User: The target is a bacterial tetratricopeptide repeat protein, possibly one domain of it: MKNELLSQKIVDFTQKAKALMLNGNYQASINKYKEALDLLGEKAMNSKYAVMLFSGIGEIYFLQKKWEDALEYYGYAVNSDGGLGEPLIHLRLGQLRFELGHIEKAKDELLRAYMGGGDLMFKGEDPKYFQIICEIVCKASST

The starting binder is a nanobody: DVQLQASGGGSVQAGGSLRLSCVASQNSSSFYGMGWYRQVPGSQRERVALIGEIGAMYAGSVEGRFTISRDNAKNSIYLQMNNLKPEDSAVYYCRAVTSREYWGQGTQVTVSS

Co-folded model of the target and the binder:
């Protein structure tokens, strides 16, 4: 009963957050994700919802090109239960490191995304991100 | 309500080292992260370092010179600052993050050339 009610509330908040984001109401969307995080309380980082909630906030900052804020929240996502090794999280961490001028860390994160999700992770993304790892993965492919 | 007490600032010559400490009044294991920010007068606070449950992140300007660490038993984080430069001079603020943000009072770091 408690877990089902909590799950229903989390789904409701995230659906509202996604609708607000799609309408361009970015701060209101972030606030809805934070309300969901409030429901999880002090064990939020260990919740099965943590990666989704932190990534949701991170994505809103990423869309606004607020690179440092996005890096903070994608950092919380990768530090959450089930976050380490998720290709999308590593893709975003790599893109954010790139935009902040941290090129060697960007290569590391983008390689992690590539090793986890392959070429498809970079479909639709600015080609500049794949370009910095191509020196490594394209040489390996051509041999 | 979370109270944060920052300490360890001071004056050093360029190339020197300092260690900042921040103690939280509550169980820090419930924080999404803790970190250090710095501010010079007339500028926005800038992110220096952030530490969560399993990892740390740093501003590019301090990478390789600063190390953040966490001691949950003491509800504390630390910032080891090595090879200090005059441009590191600022008031350093401790921050803790839950669904809300909490800030410490700040500690002055002054690096003379």
């Amino acid at each position: 009963m408690k877990n089902e009610l909590l799950s229903q509330k989390i789904v409701d908040f995230t659906q509202k957050a996604k609708a607000l984001m799609l309408n361009g109401n970015y701060q209101a969307s972030i606030n809805k994700y934070k309300e969901a995080l409030d429901l999880l309380g002090e064990k939020a980082m260990n919740s099965k919802y943590a990666v989704m909630l932190f990534s949701g906030i991170g994505e809103i900052y990423f869309l606004q090109k607020k690179w440092e804020d996005a890096l903070e929240y994608y950092g919380y996502a990768v530090n959450s239960d089930g976050g380490l090794g998720e290709p999308l999280i590593h893709l975003r961490l790599g893109q954010l490191r790139f935009e902040l001028g941290h090129i060697e860390k960007a290569k590391d994160e983008l390689l992690r995304a590539y090793m986890g999700g392959g070429d498809l992770m970079f479909k639709g993304e600015d080609p500049k991100y794949f370009q910095i790892i191509c020196e490594i993965v394209c040489k390996a492919s051509s041999t | 309500d979370v109270q944060l007490q920052a300490s360890g600032g001071g004056s050093v010559q360029a190339g020197g080292s300092l260690r900042l400490s921040c103690v939280a009044s509550q169980n820090s294991s419930s924080f999404y992260g803790m970190g250090w920010y710095r501010q010079v007068p007339g500028s926005q606070r800038e992110r220096v370092a952030l530490i969560g449950e399993i990892g740390a992140m740093y501003a590019g300007s301090v990478e390789g010179r600063f190390t953040i660490s966490r001691d949950n038993a003491k509800n504390s984080i630390y910032l080891q600052m090595n090879n200090l430069k005059p441009e590191d001079s600022a008031v350093y603020y401790c921050r803790a993050v839950t669904s809300r943000e909490y800030w410490g009072q700040g500690t002055q770091v002054t690096v003379s050339s």

Where does it sit?

Expert: On a mostly helical surface. Numbering each chain sequentially, without an antibody scheme, binder Tyr32 lies against target Leu37, Ala44, Met45, Phe54 and Tyr76. Binder Arg47 forms salt bridges with target Glu68, Asp69 and Glu72, while CDR2 reaches target Leu71, Val78 and Asn79. All structures and binding changes here are computed, with no measurement to confirm them.

User: Is the V97F candidate predicted to bind more strongly?

Expert: No, it appears to bind more weakly. Binder Val97, in CDR3, rests against target Tyr76. With phenylalanine there is no reliable placement of the binder, perhaps because the ring is too bulky. The starting design remains the reference, the best so far, on which each candidate is built.

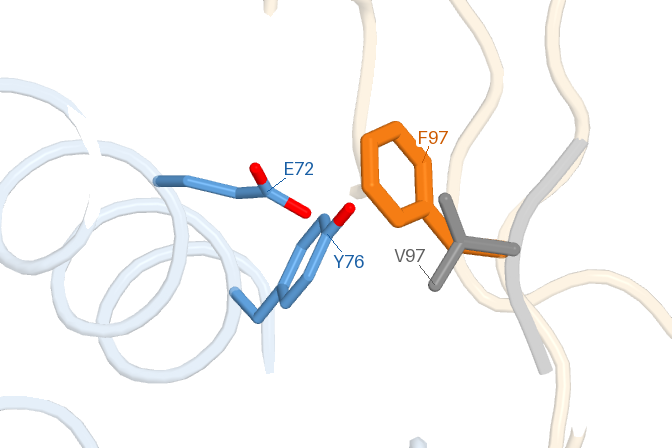
V97F laid onto the earlier pose, with the old side chain gray, the new one orange, and target Glu72 and Tyr76 blue. In every panel, a dashed line is a polar contact in that particular model; some don't hold up in repeat predictions, and the text doesn't count them.

User: Would you keep S30T or drop it?

Expert: Either way; predicted binding barely shifts. Serine and threonine at this CDR1 position both touch target Glu42, so the extra methyl seems to add little. The reference keeps serine.

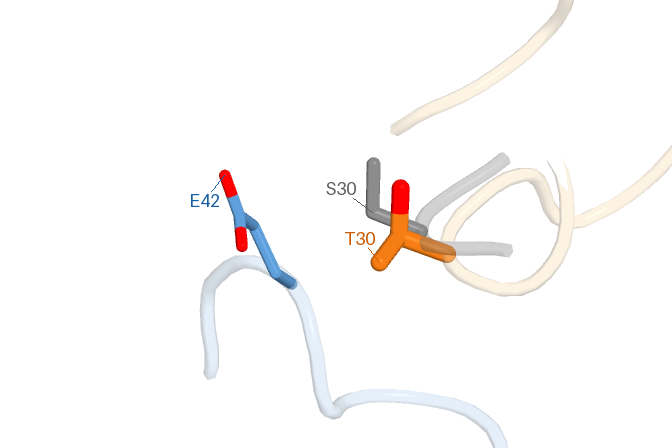
S30T beside target Glu42.

User: Does S99R make the binder less effective?

Expert: Yes, it is predicted to be less effective. Binder Ser99, in CDR3, sits against target Asp38 and hydrogen-bonds to it. Arginine offers a complementary charge, yet leaves the pose uncertain, suggesting that a short polar group fits better.

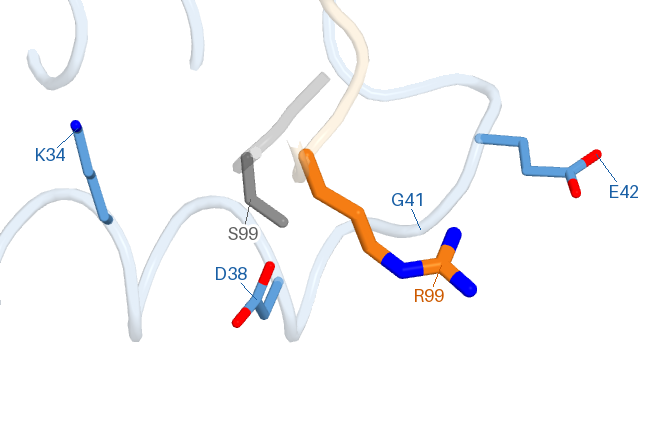
S99R with target Lys34, Asp38 and Glu42.

User: Does G55Y still hold onto the target as well as before?

Expert: Yes, and far better in the prediction. Binder Gly55, in CDR2, has no stable contact, whereas tyrosine leans on target Val78. The ring probably covers nonpolar surface that glycine cannot reach. This candidate becomes the reference.

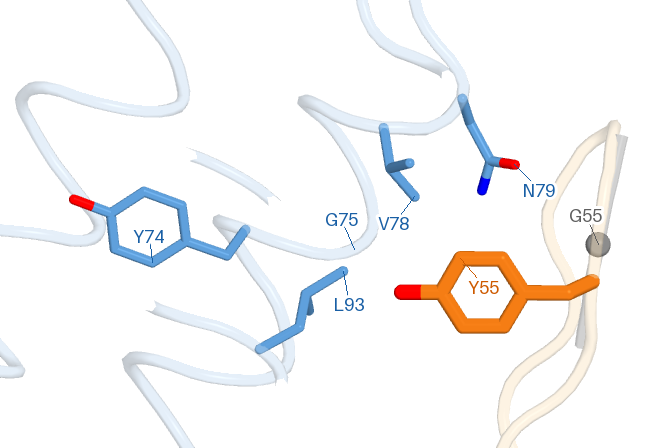
G55Y with target Gly75, Val78 and Leu93.

User: Is R95E something I'd regret ordering?

Expert: Probably; predicted binding gets much worse. Binder Arg95, in CDR3, forms a salt bridge with target Glu72. Glutamate finds no lasting partner, and the binder adopts a different pose. Losing the bridge is a likely cause, possibly compounded by charge repulsion.

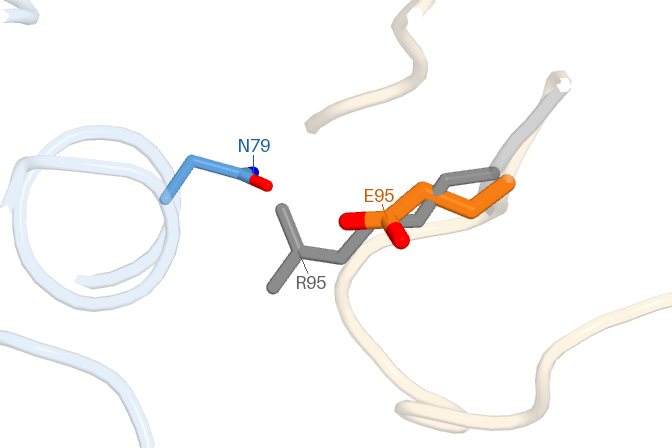
R95E near target Asn79, with the old binder laid onto the new pose.

User: Does E53D retain less affinity than the reference?

Expert: No, its computed affinity is about the same. Either acid at this CDR2 position only grazes target Asn79, so shortening the side chain apparently costs little. The reference is unchanged.

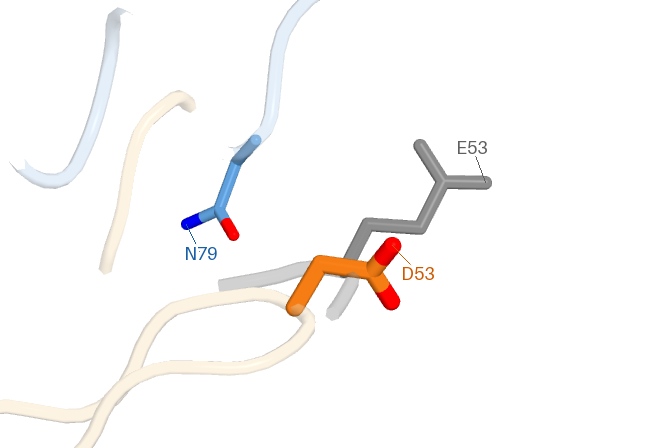
E53D beside target Asn79.

User: Is Y32V/V97K predicted to bind more strongly?

Expert: No, it appears to bind far more weakly. Binder Tyr32, in CDR1, normally nestles among target Leu37, Ala44, Met45, Phe54 and Tyr76, and binder Val97 also meets that Tyr76. The candidate has no dependable pose. Valine may underfill the hydrophobic patch, and lysine may bring an unwelcome charge, but their effects cannot be separated.

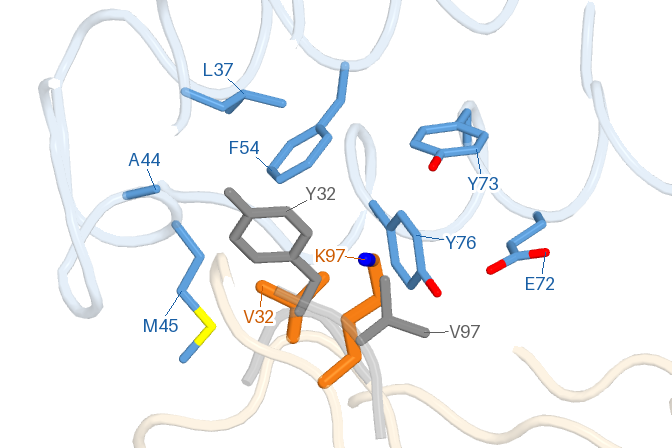
Y32V/V97K with target Leu37, Met45, Phe54 and Tyr76.

User: Would you keep R95S or drop it?

Expert: Drop it; modelled binding suffers badly. Serine has neither the reach nor the charge to replace the binder's salt bridge to target Glu72, and no convincing complex emerges. Since serine is neutral, repulsion alone seems unlikely to explain this position's sensitivity.

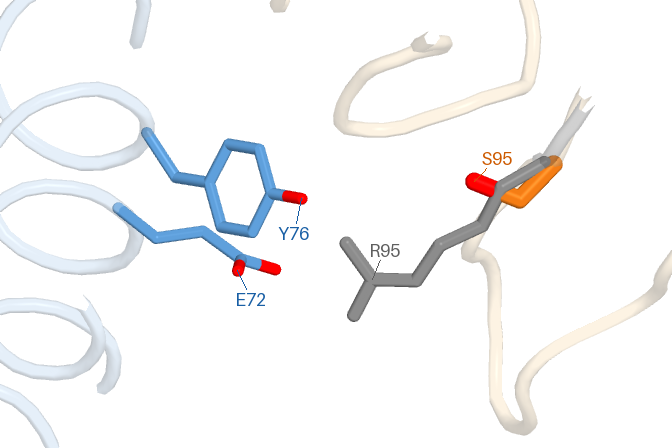
R95S laid onto the earlier pose, with target Glu72 and Tyr76.

User: Does L50K render the binder less effective?

Expert: Yes, weaker binding is expected. Binder Leu50, in CDR2, lies snugly against target Glu72, while lysine only brushes target Leu71 and Glu72. No salt bridge appears, so the substitution seems to give up packing without compensation.

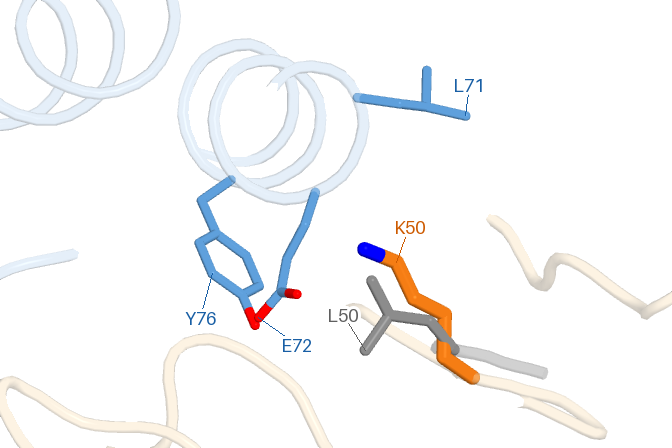
L50K with target Leu71, Glu72 and Tyr76.

User: Does R95Y hold on as well as the reference?

Expert: No, it is predicted to hold on far less well. Tyrosine is large and can donate a hydrogen bond, but it lacks the charge that pairs binder Arg95 with target Glu72. The binder's placement becomes uncertain, so size is apparently no substitute.

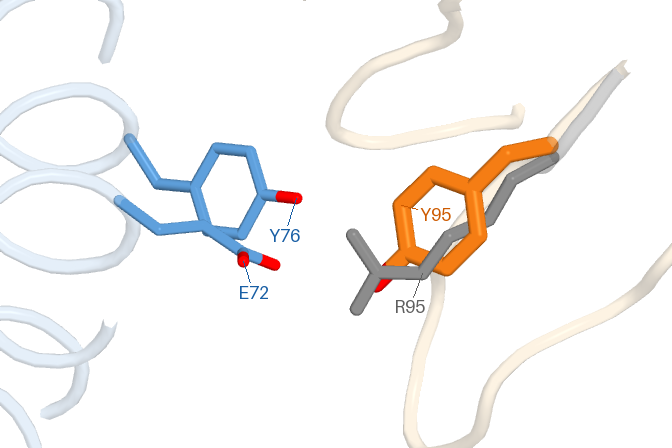
R95Y laid onto the earlier pose, with target Glu72 and Tyr76.

User: Would I regret ordering R95I?

Expert: Probably; computed binding falls sharply. Nonpolar isoleucine cannot pair with target Glu72, and the pose is again unresolved. Acidic, small polar, aromatic and aliphatic replacements all fare much worse, which points to the lost salt bridge as the shared cause.

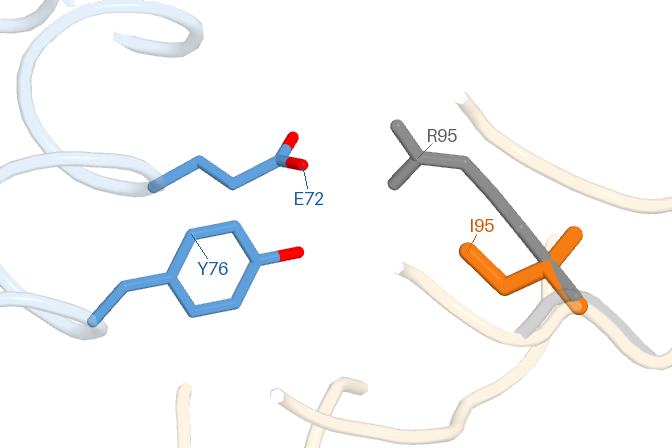
R95I laid onto the earlier pose, with target Glu72 and Tyr76.

User: Does G33D retain less affinity than the reference?

Expert: Yes, it is predicted to retain much less. Binder Gly33, in CDR1, lightly touches target Tyr76, and with aspartate no trustworthy arrangement is found. There may be little room for a side chain, especially an acidic one facing an acidic site. The reference still carries only G55Y.

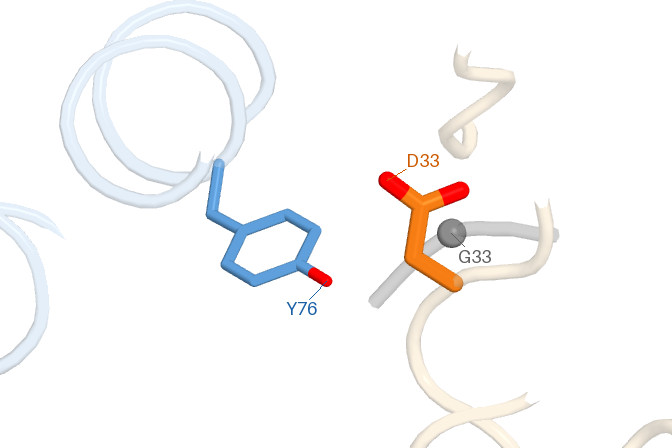
G33D beside target Tyr76.

User: Is A56E predicted to bind more strongly?

Expert: Yes, it appears to. Binder Ala56, in CDR2, scarcely reaches target Arg97, whereas the glutamate residue makes a backbone hydrogen bond with it. Opposite charges may help draw them together, though no salt bridge is modelled. A56E joins the reference.

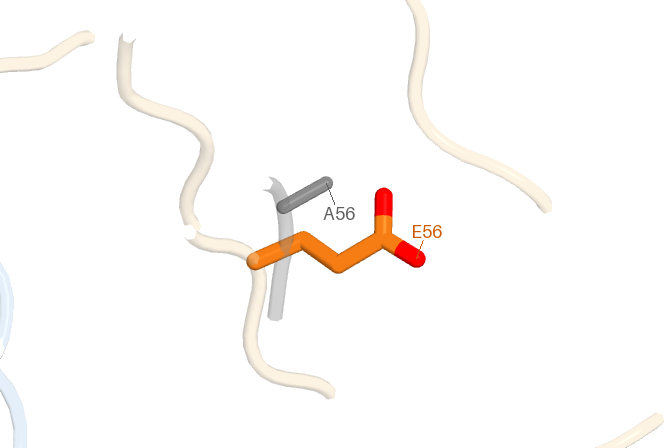
A56E, with no target residue close enough to be drawn.

User: Would you keep E53G or drop it?

Expert: Keep it; predicted binding improves. Binder position 53 only skims target Asn79, before and after. Elsewhere, binder Met57 gains contact with target Glu68, while binder Ile54 loses its backbone hydrogen bond to target Asn79 and its packing against target Asn79 and Leu84. Glycine may let CDR2 settle differently, but these contacts don't clearly explain the gain. This is the new reference.

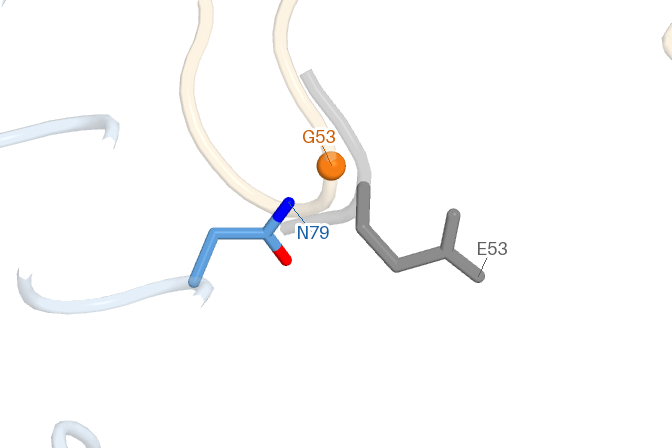
E53G beside target Asn79.

User: Does G52S/Y55F make the binder less effective?

Expert: No, it is predicted to be more effective. In CDR2, binder Gly52 hardly meets target Asn79, whereas serine hydrogen-bonds to it through both backbone and side chain and rests on target Tyr76. In the reference, binder Tyr55 contacts target Gly75, Val78 and Leu93 and hydrogen-bonds to target Glu109. Phenylalanine gives up that bond and lies against target Leu71, Gly75 and Val78.

Binder Leu50 also gains contact with target Tyr76, and binder Met57 with target Glu72, while binder Ser99 loses contact with target Leu37. The new hydrogen bonds and packing may outweigh the losses, but neither substitution can be credited alone. Both enter the reference.

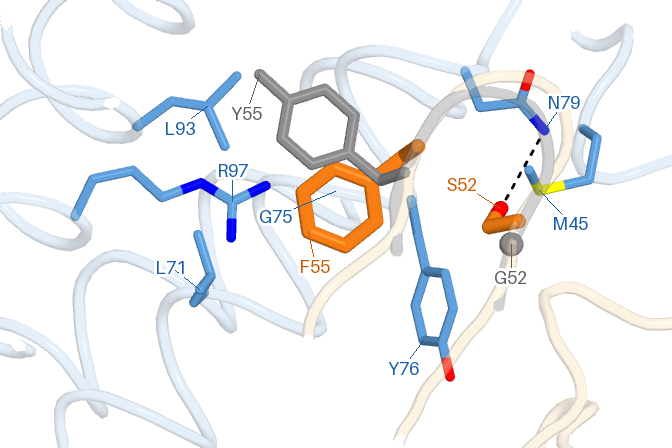
G52S/Y55F with target Leu71, Gly75, Tyr76, Asn79 and Leu93.

User: Does V97L still hold on as well as before?

Expert: Yes, about as well in the prediction. Leucine rests on target Tyr76 just as valine does. This binder position seems to accept a slightly larger aliphatic group more readily than a rigid ring. The reference keeps valine.

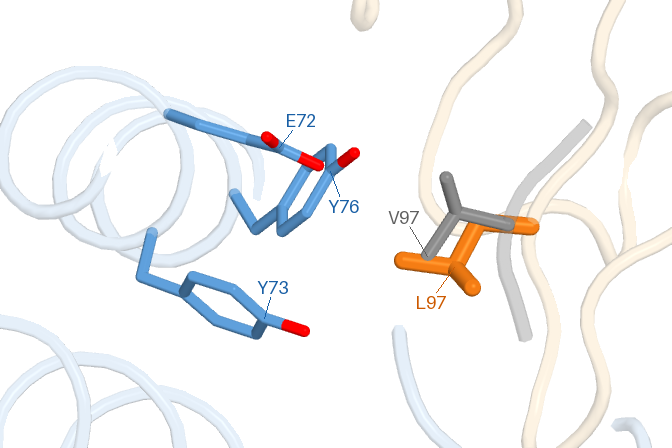
V97L with target Glu72, Tyr73 and Tyr76.

User: Which design comes out best overall?

Expert: The one carrying G52S/E53G/G55F/A56E, all in CDR2: DVQLQASGGGSVQAGGSLRLSCVASQNSSSFYGMGWYRQVPGSQRERVALISGIFEMYAGSVEGRFTISRDNAKNSIYLQMNNLKPEDSAVYYCRAVTSREYWGQGTQVTVSS

It is predicted to bind far better than the starting design, with a confidently modelled interface.

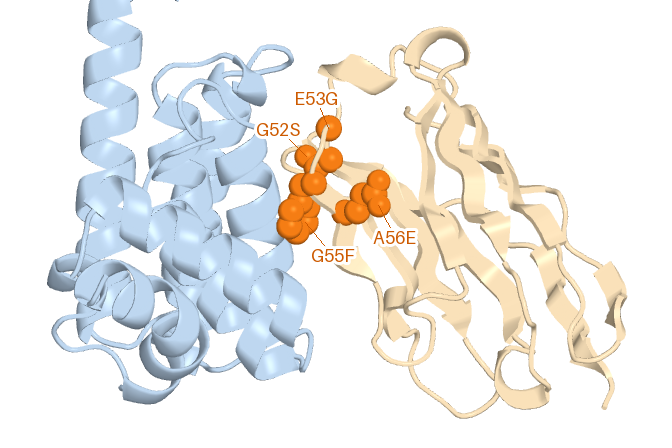
The final complex, with the target pale blue, the binder pale orange, and side chains that differ from the start as orange spheres.

User: What does this target want from a binder?

Expert: The predictions favor positive charge facing its acidic patch: binder Arg95 paired with target Glu72, alongside the framework's Arg47, which no candidate varies. They also favor nonpolar packing around target Tyr76, from the binder's aromatic Tyr32, Leu50, and valine or leucine at 97, although Tyr32 is never changed alone.

In the binder's CDR2, they favor an aromatic ring at 55 against target Val78, glycine at 53, and glutamate at 56 by target Arg97. Serine at 52, bonded to target Asn79, is favored in combination with phenylalanine at 55. Conservative substitutions at binder positions 30 and 53 make little difference.

They disfavor replacing binder Arg95, or putting aspartate at 33 or phenylalanine at 97. They also disfavor lysine at 50 and arginine at 99: even beside a target acid, a new positive charge appears to be a poor trade for close packing or an existing hydrogen bond.